Shaping a nanobody interface against DrrA

The site considered here on DrrA, the bacterial daunorubicin/doxorubicin resistance ATP-binding protein, mixes hydrophobic side chains with charged residues and exposed loop backbone. A binder must cover the greasy surface without stranding polar groups that would otherwise bond to water. All structures are computer models, and every effect on binding is a prediction from scoring them, not a measurement.

Target sequence: MVLQITGLSYRYGDHVAVNSLDLKIETGSFFGFLGPNGAGKTTTIECIAGLKGDWAGEMLMFDQPYAPATNVDDRRRIGLVPQDIALYDDLTAKENLFFFGQLAGLGKVKLRDRVNHALALAGLEERANDRAGQFSGGMKRRLNLAIGQLHEPELLLLDEPTAGVDPQSRSHLFEALKSLNRAGTTIMYTTHYMEEVEKLCDRIAIMNAGNAVAVGTAAELSGLIGDPNANLETVFLELTGHTLRD

Starting nanobody: QVQLQESGGGLVQAGGSLRLSCTTSGLDLDTSILSWFRQAPGEEREFVGAIDWLLGLSDYADSVKGRFTISRDNAKNTFYLQMNSLKTEDTAVYYCAALALRRSEEDKKSGYWGQGTQVTVSS

Structure prediction before any mutation:
Amino acid sequence: MVLQITGLSYRYGDHVAVNSLDLKIETGSFFGFLGPNGAGKTTTIECIAGLKGDWAGEMLMFDQPYAPATNVDDRRRIGLVPQDIALYDDLTAKENLFFFGQLAGLGKVKLRDRVNHALALAGLEERANDRAGQFSGGMKRRLNLAIGQLHEPELLLLDEPTAGVDPQSRSHLFEALKSLNRAGTTIMYTTHYMEEVEKLCDRIAIMNAGNAVAVGTAAELSGLIGDPNANLETVFLELTGHTLRD
Amino acid sequence: QVQLQESGGGLVQAGGSLRLSCTTSGLDLDTSILSWFRQAPGEEREFVGAIDWLLGLSDYADSVKGRFTISRDNAKNTFYLQMNSLKTEDTAVYYCAALALRRSEEDKKSGYWGQGTQVTVSS
């Protein structure tokens, strides 16, 4: 079990964004985190990443206490690909990768090797010396993915990584993620697009209004509503009474 | 709008010390990666050091490690580069930079740069 969450709760004042969430992510899995905007997905990701420290509940990584907001070693075990792209537009693709790799603590030889791997993963080898500000949204998204995995995290967190991405760049992103997962990287992939989850993910948590309403494989989730041919949109509608696109 | 402005540059003798300041506006220092870069004449911009106070991540270039330290004062919206045991090869224009991990809805950028301040180390 790479990550186990028990009773995770987070509030913005009176607004409950995450409501006693229980979640288990198995090592090597491609885990889907599906729900509409406002379901608590980004808040959950930020708690796991250590960007929010005032949550309630418990997190375990490899069955040990996990405290990312206050423990640097715990934080270094994860990679985050945020929904908003975080790049220095005035630096080249290669310079951005060196910057983030150095910040993650990679030594000189390892850093060079990982930067080369990251450029290949992003499909940016021939654009390595071009400034990131010249890149399309899809190219920036692929570079952001490559940054998130530079230090070889135990768990890679992606927050709606296809937002604003053209179909070709989306296909590149999916191929890169599948390659990482086949090589052993555990992935938590958040989206509100059911098609992405059905295409990529082994297990899925369906989120609504700060709650995990169901967890399982696509087949298990269809079985919950008594329709083995149901897609996840139908499952979501039956479990919650409204559509994902709401 | 996010703005960064360096100050504290100047002429200093080798072996001396200097502290650069980066005054910010429109930026949350707690949720930003705070960094310094430098550029010598005819050279490319070089990484000096960076720190993320929220996550406890930091690194410095090998050429400055143990001599340079980044610190901050949230009350003044300012972060600093303390430069000790200065060498002639430290002569450069120094730039402060910040990478905001939570972008403002009004600003589509995440990376911001100051205008630069000259540091000259004489032998």
């Amino acid at each position: 079990m790479v990550l186990q969450i028990t009773g995770l709760s987070y509030r913005y004042g009176d607004h409950v964004a995450v409501n006693s969430l229980d979640l288990k992510i198995e090592t090597g899995s491609f885990f889907g985190f599906l729900g509409p905007n406002g379901a608590g997905k980004t808040t959950t990701i930020e708690c796991i990443a250590g960007l929010k420290g005032d949550w309630a509940g418990e997190m375990l990584m490899f069955d040990q206490p996990y405290a990312p907001a206050t423990n640097v070693d715990d934080r270094r075990r994860i990679g985050l690909v945020p929904q908003d792209i975080a790049l220095y537009d005035d630096l080249t693709a290669k310079e951005n990768l060196f910057f983030f790799g150095q910040l993650a603590g990679l030594g000189k030889v390892k850093l060079r090797d990982r930067v080369n791997h990251a450029l290949a993963l992003a499909g940016l080898e021939e654009r390595a010396n071009d400034r990131a500000g010249q890149f399309s949204g899809g190219m920036k998204r692929r570079l952001n993915l490559a940054i998130g995995q530079l230090h070889e995290p135990e768990l890679l967190l992606l927050d709606e990584p296809t937002a604003g991405v053209d179909p070709q760049s989306r296909s590149h992103l999916f191929e890169a993620l599948k390659s990482l997962n086949r090589a052993g990287t555990t992935i938590m992939y958040t989206t509100h697009y059911m098609e992405e989850v059905e295409k990529l993910c082994d297990r899925i948590a369906i989120m609504n209004a700060g709650n995990a309403v169901a967890v399982g494989t696509a087949a298990e989730l269809s079985g919950l509503i008594g329709d083995p041919n149901a897609n996840l949109e139908t499952v979501f509608l039956e479990l919650t009474g409204h559509t994902l696109r709401d | 709008q996010v703005q960064l402005q360096e100050s504290g540059g100047g002429l200093v003798q080798a072996g001396g010390s200097l502290r650069l300041s980066c005054t910010t506006s429109g930026l949350d220092l707690d949720t930003s990666i705070l960094s310094w870069f430098r550029q010598a004449p005819g050279e490319e911009r070089e990484f000096v050091g960076a720190i993320d106070w929220l996550l406890g991540l930091s690194d410095y270039a090998d050429s400055v490690k143990g001599r340079f330290t980044i610190s901050r004062d949230n009350a003044k919206n300012t972060f600093y580069l303390q430069m000790n045991s200065l060498k002639t090869e430290d002569t450069a224009v120094y730039y402060c930079a910040a990478l905001a991990l939570r972008r403002s809805e009004e600003d589509k950028k995440s990376g911001y740069w100051g205008q630069g301040t000259q540091v000259t180390v004489s032998s």

Numbering runs sequentially along each chain, not by an antibody scheme. Edits are always to the binder, and each candidate is built from and compared with the incumbent, the best design so far.

The first candidate combines Leu55Ala in CDR2 with Arg103Ser in CDR3. Leu55 rests against target Arg75, and Arg103 forms a salt bridge with target Asp84. The score is essentially unchanged, so the starting design stays. Ala55 has no lasting contact, but Ser103 bonds to Asp84 through its backbone and binder Asp52 pairs with target Arg75, which may offset the losses.

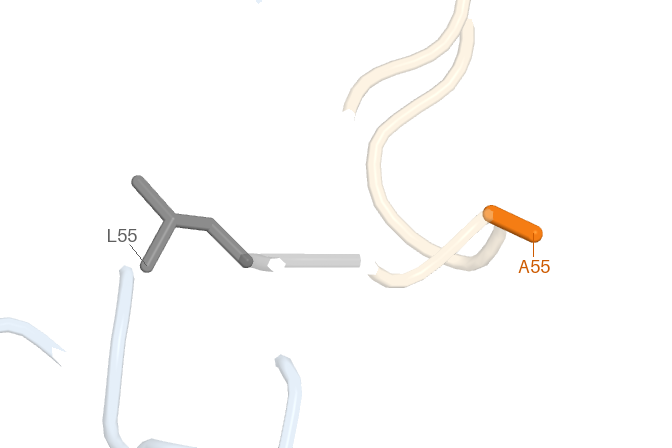
Leu55Ala, with the old binder overlaid on the new pose and no target residue near enough to draw; close-ups show old side chains in gray, new ones in orange and target residues in blue. Only one of the repeated predictions is pictured each time, with dashes for its possible hydrogen bonds; the text counts only contacts that most of the models share.

The next makes Leu57Ile, Leu99Tyr and Lys109Arg. Leu57 in CDR2 touches target Arg76 and Leu103. In CDR3, Leu99 nestles among target Ala86, Leu87, Tyr88 and Phe100, while Lys109 grazes target Asp89. This candidate ranks far lower and yields no reliable binding geometry. Tyrosine may crowd the hollow that leucine fills, though the edits cannot be separated.

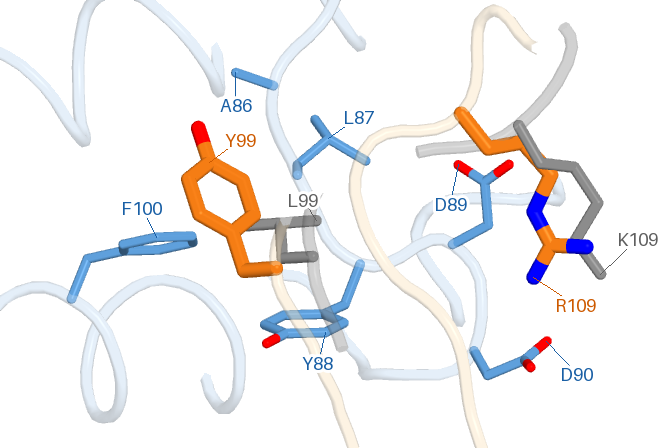
Leu99Tyr and Lys109Arg beside target Ala86 to Asp90 and Phe100.

Leu99Trp alters the same hydrophobic contact, together with Ser110Leu in CDR3, where serine touches target Ala86 and hydrogen-bonds to the backbone of Ile85 and Leu87. The predicted loss is large, and again the binder cannot be placed with confidence. Both replacements add bulk against one target loop, plausibly more than it can accommodate.

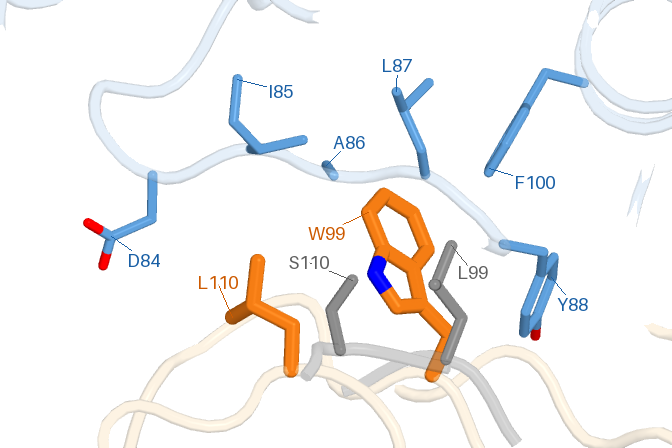
Leu99Trp and Ser110Leu with target Asp84 to Tyr88 and Phe100.

Leu54Tyr and Leu57Arg change two CDR2 leucines, the first touching target Leu51 and the second target Arg76 and Leu103. The candidate ranks higher and becomes the incumbent. Tyr54 lies against target Ala49, Leu51 and Arg75, hydrogen-bonding to the Ala49 backbone and, through its own backbone, to Arg75. Arg57 extends to target Ala104 and Gly105 and bonds to the Ala104 backbone. Both add polar anchors while keeping hydrophobic contact, which apparently outweighs the like charge of nearby target Arg76.

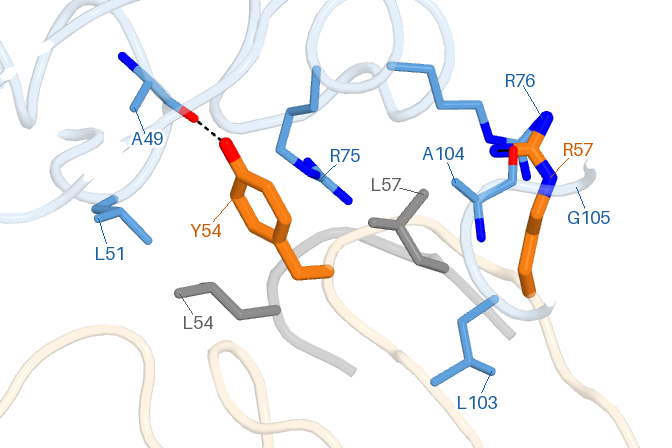
Leu54Tyr and Leu57Arg among target Ala49, Leu51, Arg75, Arg76 and Leu103 to Gly105.

Ala50Trp enlarges a CDR2 residue lying on target Phe99 and Leu103, while Leu99Ile reshapes the contact with target Ala86 to Tyr88 and Phe100. The pair is inferior by the score. Ile99 keeps leucine's partners, but the pose shifts: Trp50 retains only Leu103, and binder Ile33 loses both target phenylalanines. The indole may wedge the surfaces apart, although isoleucine's branching could contribute.

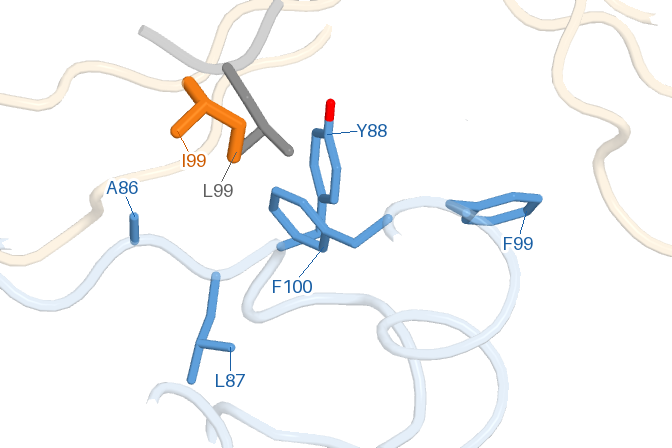
Leu99Ile against target Ala86 to Tyr88, Phe99 and Phe100.

Tyr54His replaces the ring anchored to target Ala49, and Arg102Asn replaces a CDR3 residue touching target Glu46 near the like-charged Lys52. The ranking holds about level, and neither edit is kept. His54 preserves the bonds to Ala49 and Arg75, while Asn102 bonds to target Lys52 and the Leu51 backbone. A smaller polar ring therefore seems able to stand in for tyrosine.

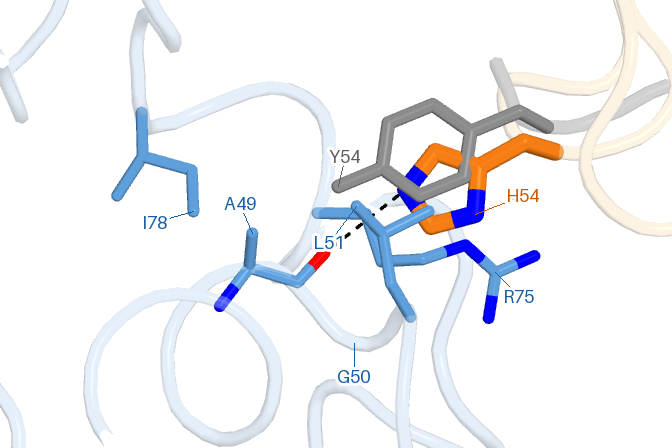
Tyr54His near target Ala49 to Leu51, Arg75 and Ile78.

Asp52Ser, Asp107Ser and Ser110Ala come together. Asp52 in CDR2 only brushes target Leu103, Asp107 in CDR3 has no persistent partner, and Ser110 touches target Ala86 and bonds to the Ile85 backbone. A predicted gain carries all three forward. Ala110 stays on Ala86 and bonds to Ile85 backbone to backbone, needing no hydroxyl, and binder Arg103 gains bonds to target Glu46 and Gln83. The new serines make only faint contact; shedding unpaired charges may help, but no edit can claim the credit alone.

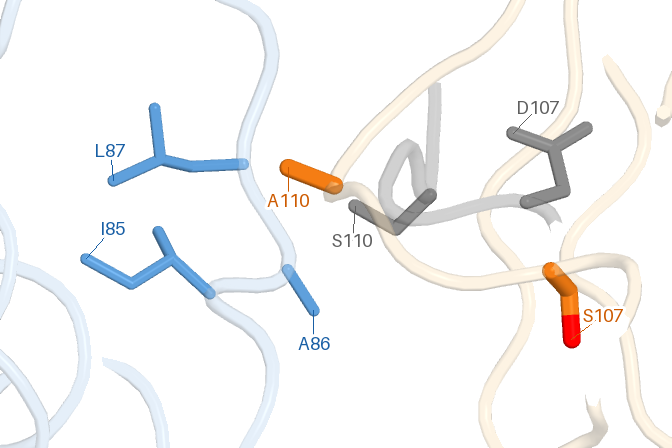
Ser110Ala and Asp107Ser by target Ile85 to Leu87.

Tyr54Leu and Ala110Ser restore two starting residues, replacing the ring on target Ala49, Leu51 and Arg75 and the alanine against target Ile85 and Ala86. The result ranks much lower. Leu54 keeps Leu51 and its backbone bond to Arg75 but cannot bond to Ala49, and Ser110 loses the bond to Ile85. Either missing anchor could be responsible.

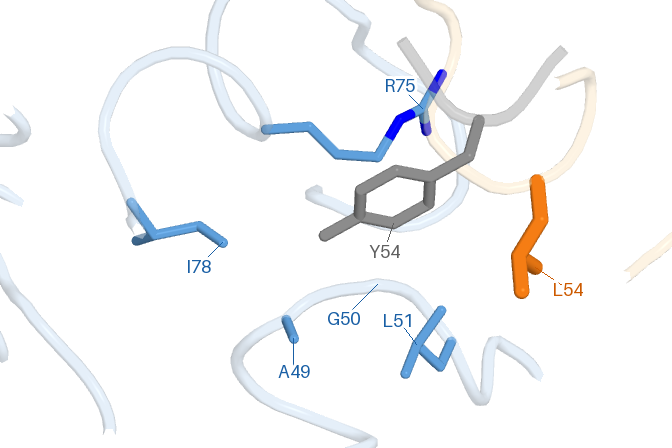
Tyr54Leu near target Ala49 to Leu51, Arg75 and Ile78.

Arg57Ile and Arg102Tyr each remove a positive charge. Arg57 spans target Arg76 and Leu103 to Gly105, and Arg102 touches and bonds to target Leu51, near Lys52. By the score, this candidate is far inferior. Ile57 reaches only Leu103; Tyr102 touches target Glu46 and Leu51 without the hydrogen bond, and binder Arg103 loses its bonds to target Glu46 and Gln83. Relieving repulsion seems poor compensation for lost reach and bonding.

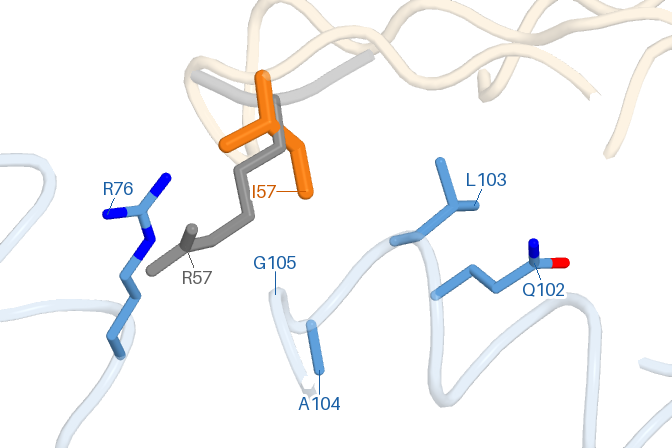
Arg57Ile facing target Arg76 and Gln102 to Gly105.

Glu105Pro and Lys109Glu concern CDR3 positions with little direct contact: Glu105 has no regular partner, and Lys109 skims target Ile85. The pair is superior by the score and joins the incumbent. Neither new residue engages the target appreciably, so their contacts do not explain the gain. Nearby, binder Arg103 trades its salt bridge with target Asp84 for a bond to target Thr42, and the backbone of binder Ser104 takes up Asp84. Proline may favor this loop shape.

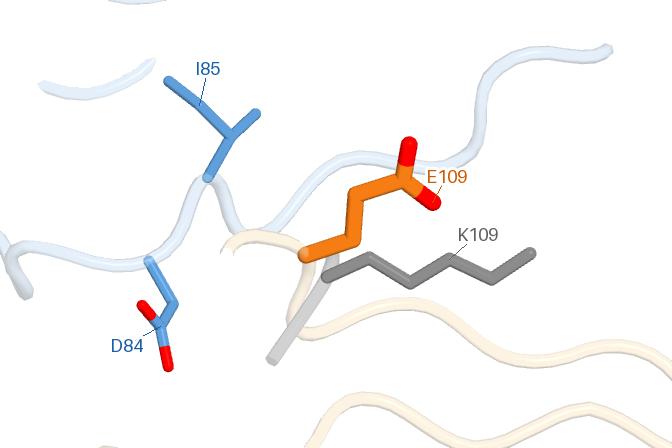
Lys109Glu beside target Asp84 and Ile85.

Ser35Val, Arg57Asn and Ala110Phe involve all three CDRs. Ser35 hydrogen-bonds to target Tyr88, Arg57 to the backbone of target Ala104, and Ala110 to that of target Ile85. A large predicted loss follows. Valine has no hydroxyl for Tyr88, the shorter Asn57 bonds to the backbone of target Leu103 instead, and Phe110 loses the Ile85 bond. Binder Phe37 and Ala97 also leave Tyr88, suggesting that the core is disturbed.

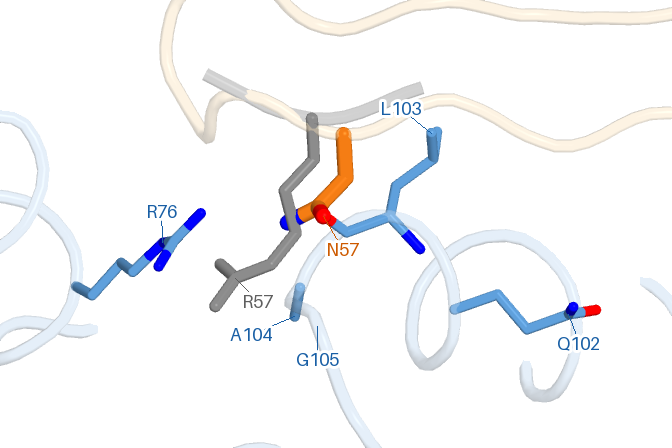
Arg57Asn facing target Arg76 and Gln102 to Gly105.

Tyr54Ala removes the ring contacting target Ala49, Leu51 and Arg75, and Gly56Leu adds a side chain where the CDR2 backbone bonds to target Arg76. The candidate ranks far below the incumbent. Ala54 keeps only its backbone bond to Arg75, while Leu56 loses Arg76 and meets target Ala69, Thr70 and Arg75. The new contacts appear not to replace the anchors surrendered.

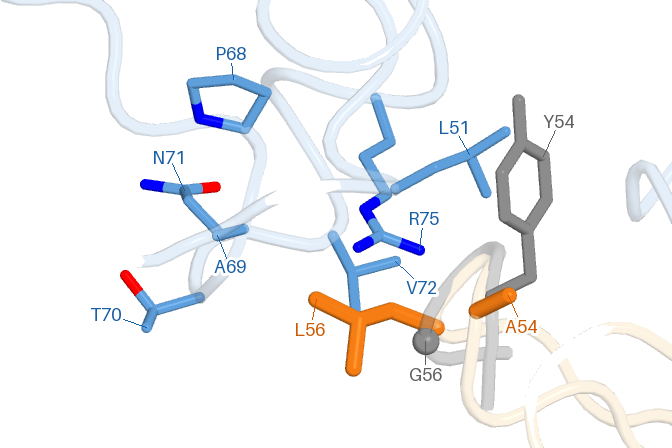
Tyr54Ala and Gly56Leu near target Leu51, Pro68 to Val72 and Arg75, with the old binder overlaid on the new pose.

Gly56Ile, Arg57Gly and Leu99Thr alter the residues holding, respectively, target Arg76, target Ala104 and Gly105, and the hollow by target Phe100. Here the predicted loss is also large. Ile56 exchanges its Arg76 bond for contact with target Val72, and Gly57 has no stable partner. Thr99 bonds to target Tyr88 but gives up leucine's hydrophobic contacts, probably a poor trade in a nonpolar recess.

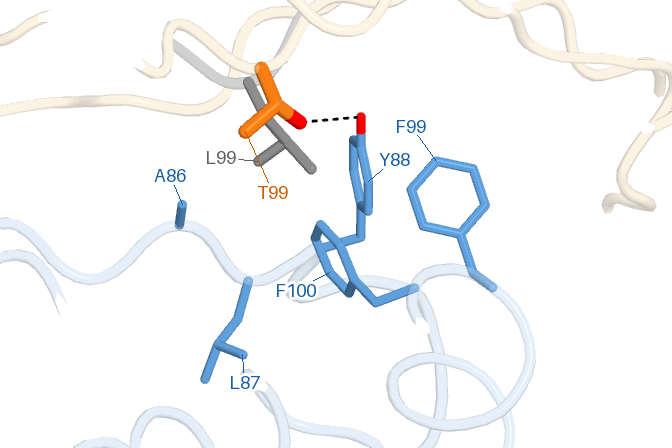
Leu99Thr against target Ala86 to Tyr88, Phe99 and Phe100.

Leu55Tyr, Arg103Leu and Lys108His span CDR2 and CDR3. Leu55 touches target Leu103 and bonds through its backbone to Arg76; binder Arg103 bonds to target Thr42, Glu46 and Gln83; Lys108 lightly meets target Asp84 and Ile85. The combination ranks much lower. Tyr55 and His108 keep their predecessors' contacts, Tyr55 adding target Ala104. The new leucine lies against target Thr42, Glu46, Leu51 and Pro82 without hydrogen bonds, and binder Ser104 loses target Asp84. Covering polar groups with hydrocarbon is a likely cost, consistent with the earlier tolerance of serine here.

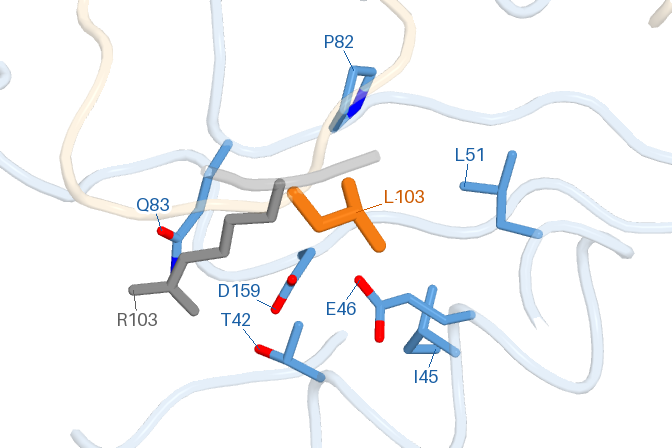
Arg103Leu amid target Thr42, Glu46, Leu51, Pro82, Gln83 and Asp159.

The best design overall carries Asp52Ser, Leu54Tyr, Leu57Arg, Glu105Pro, Asp107Ser, Lys109Glu and Ser110Ala. It ranks far higher than the start, with a confidently predicted interface.

Final sequence: QVQLQESGGGLVQAGGSLRLSCTTSGLDLDTSILSWFRQAPGEEREFVGAISWYLGRSDYADSVKGRFTISRDNAKNTFYLQMNSLKTEDTAVYYCAALALRRSPESKEAGYWGQGTQVTVSS

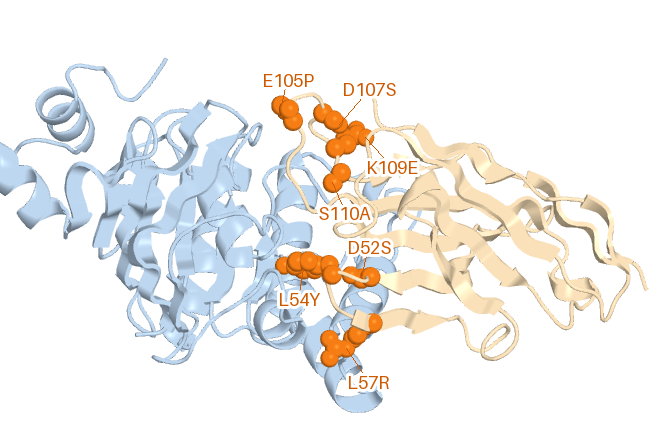
The final complex, with the target in pale blue, the binder in pale orange and side chains differing from the start as orange spheres.

The predictions favor a close-fitting hydrophobic core bordered by hydrogen bonds, many involving backbone. Binder Ile33, Phe37, Phe47, Ala50, Leu99 and Trp113 cover the patch formed by target Tyr88, Leu91, Phe99, Phe100 and Leu103, with binder Ser35 bonding to Tyr88. In CDR2, the preference is for a hydrogen-bonding ring at 54, glycine at 56 and a long donor such as arginine at 57. In CDR3, it is for leucine at 99, a polar residue at 103 and alanine at 110, in a loop that can bond to target Asp84 and Ile85. Because edits came in groups, these preferences remain inferences. They argue against bulk at binder positions 50, 56, 99 and 110, against shortening 57, and against purely nonpolar side chains at 35, 54 and 103.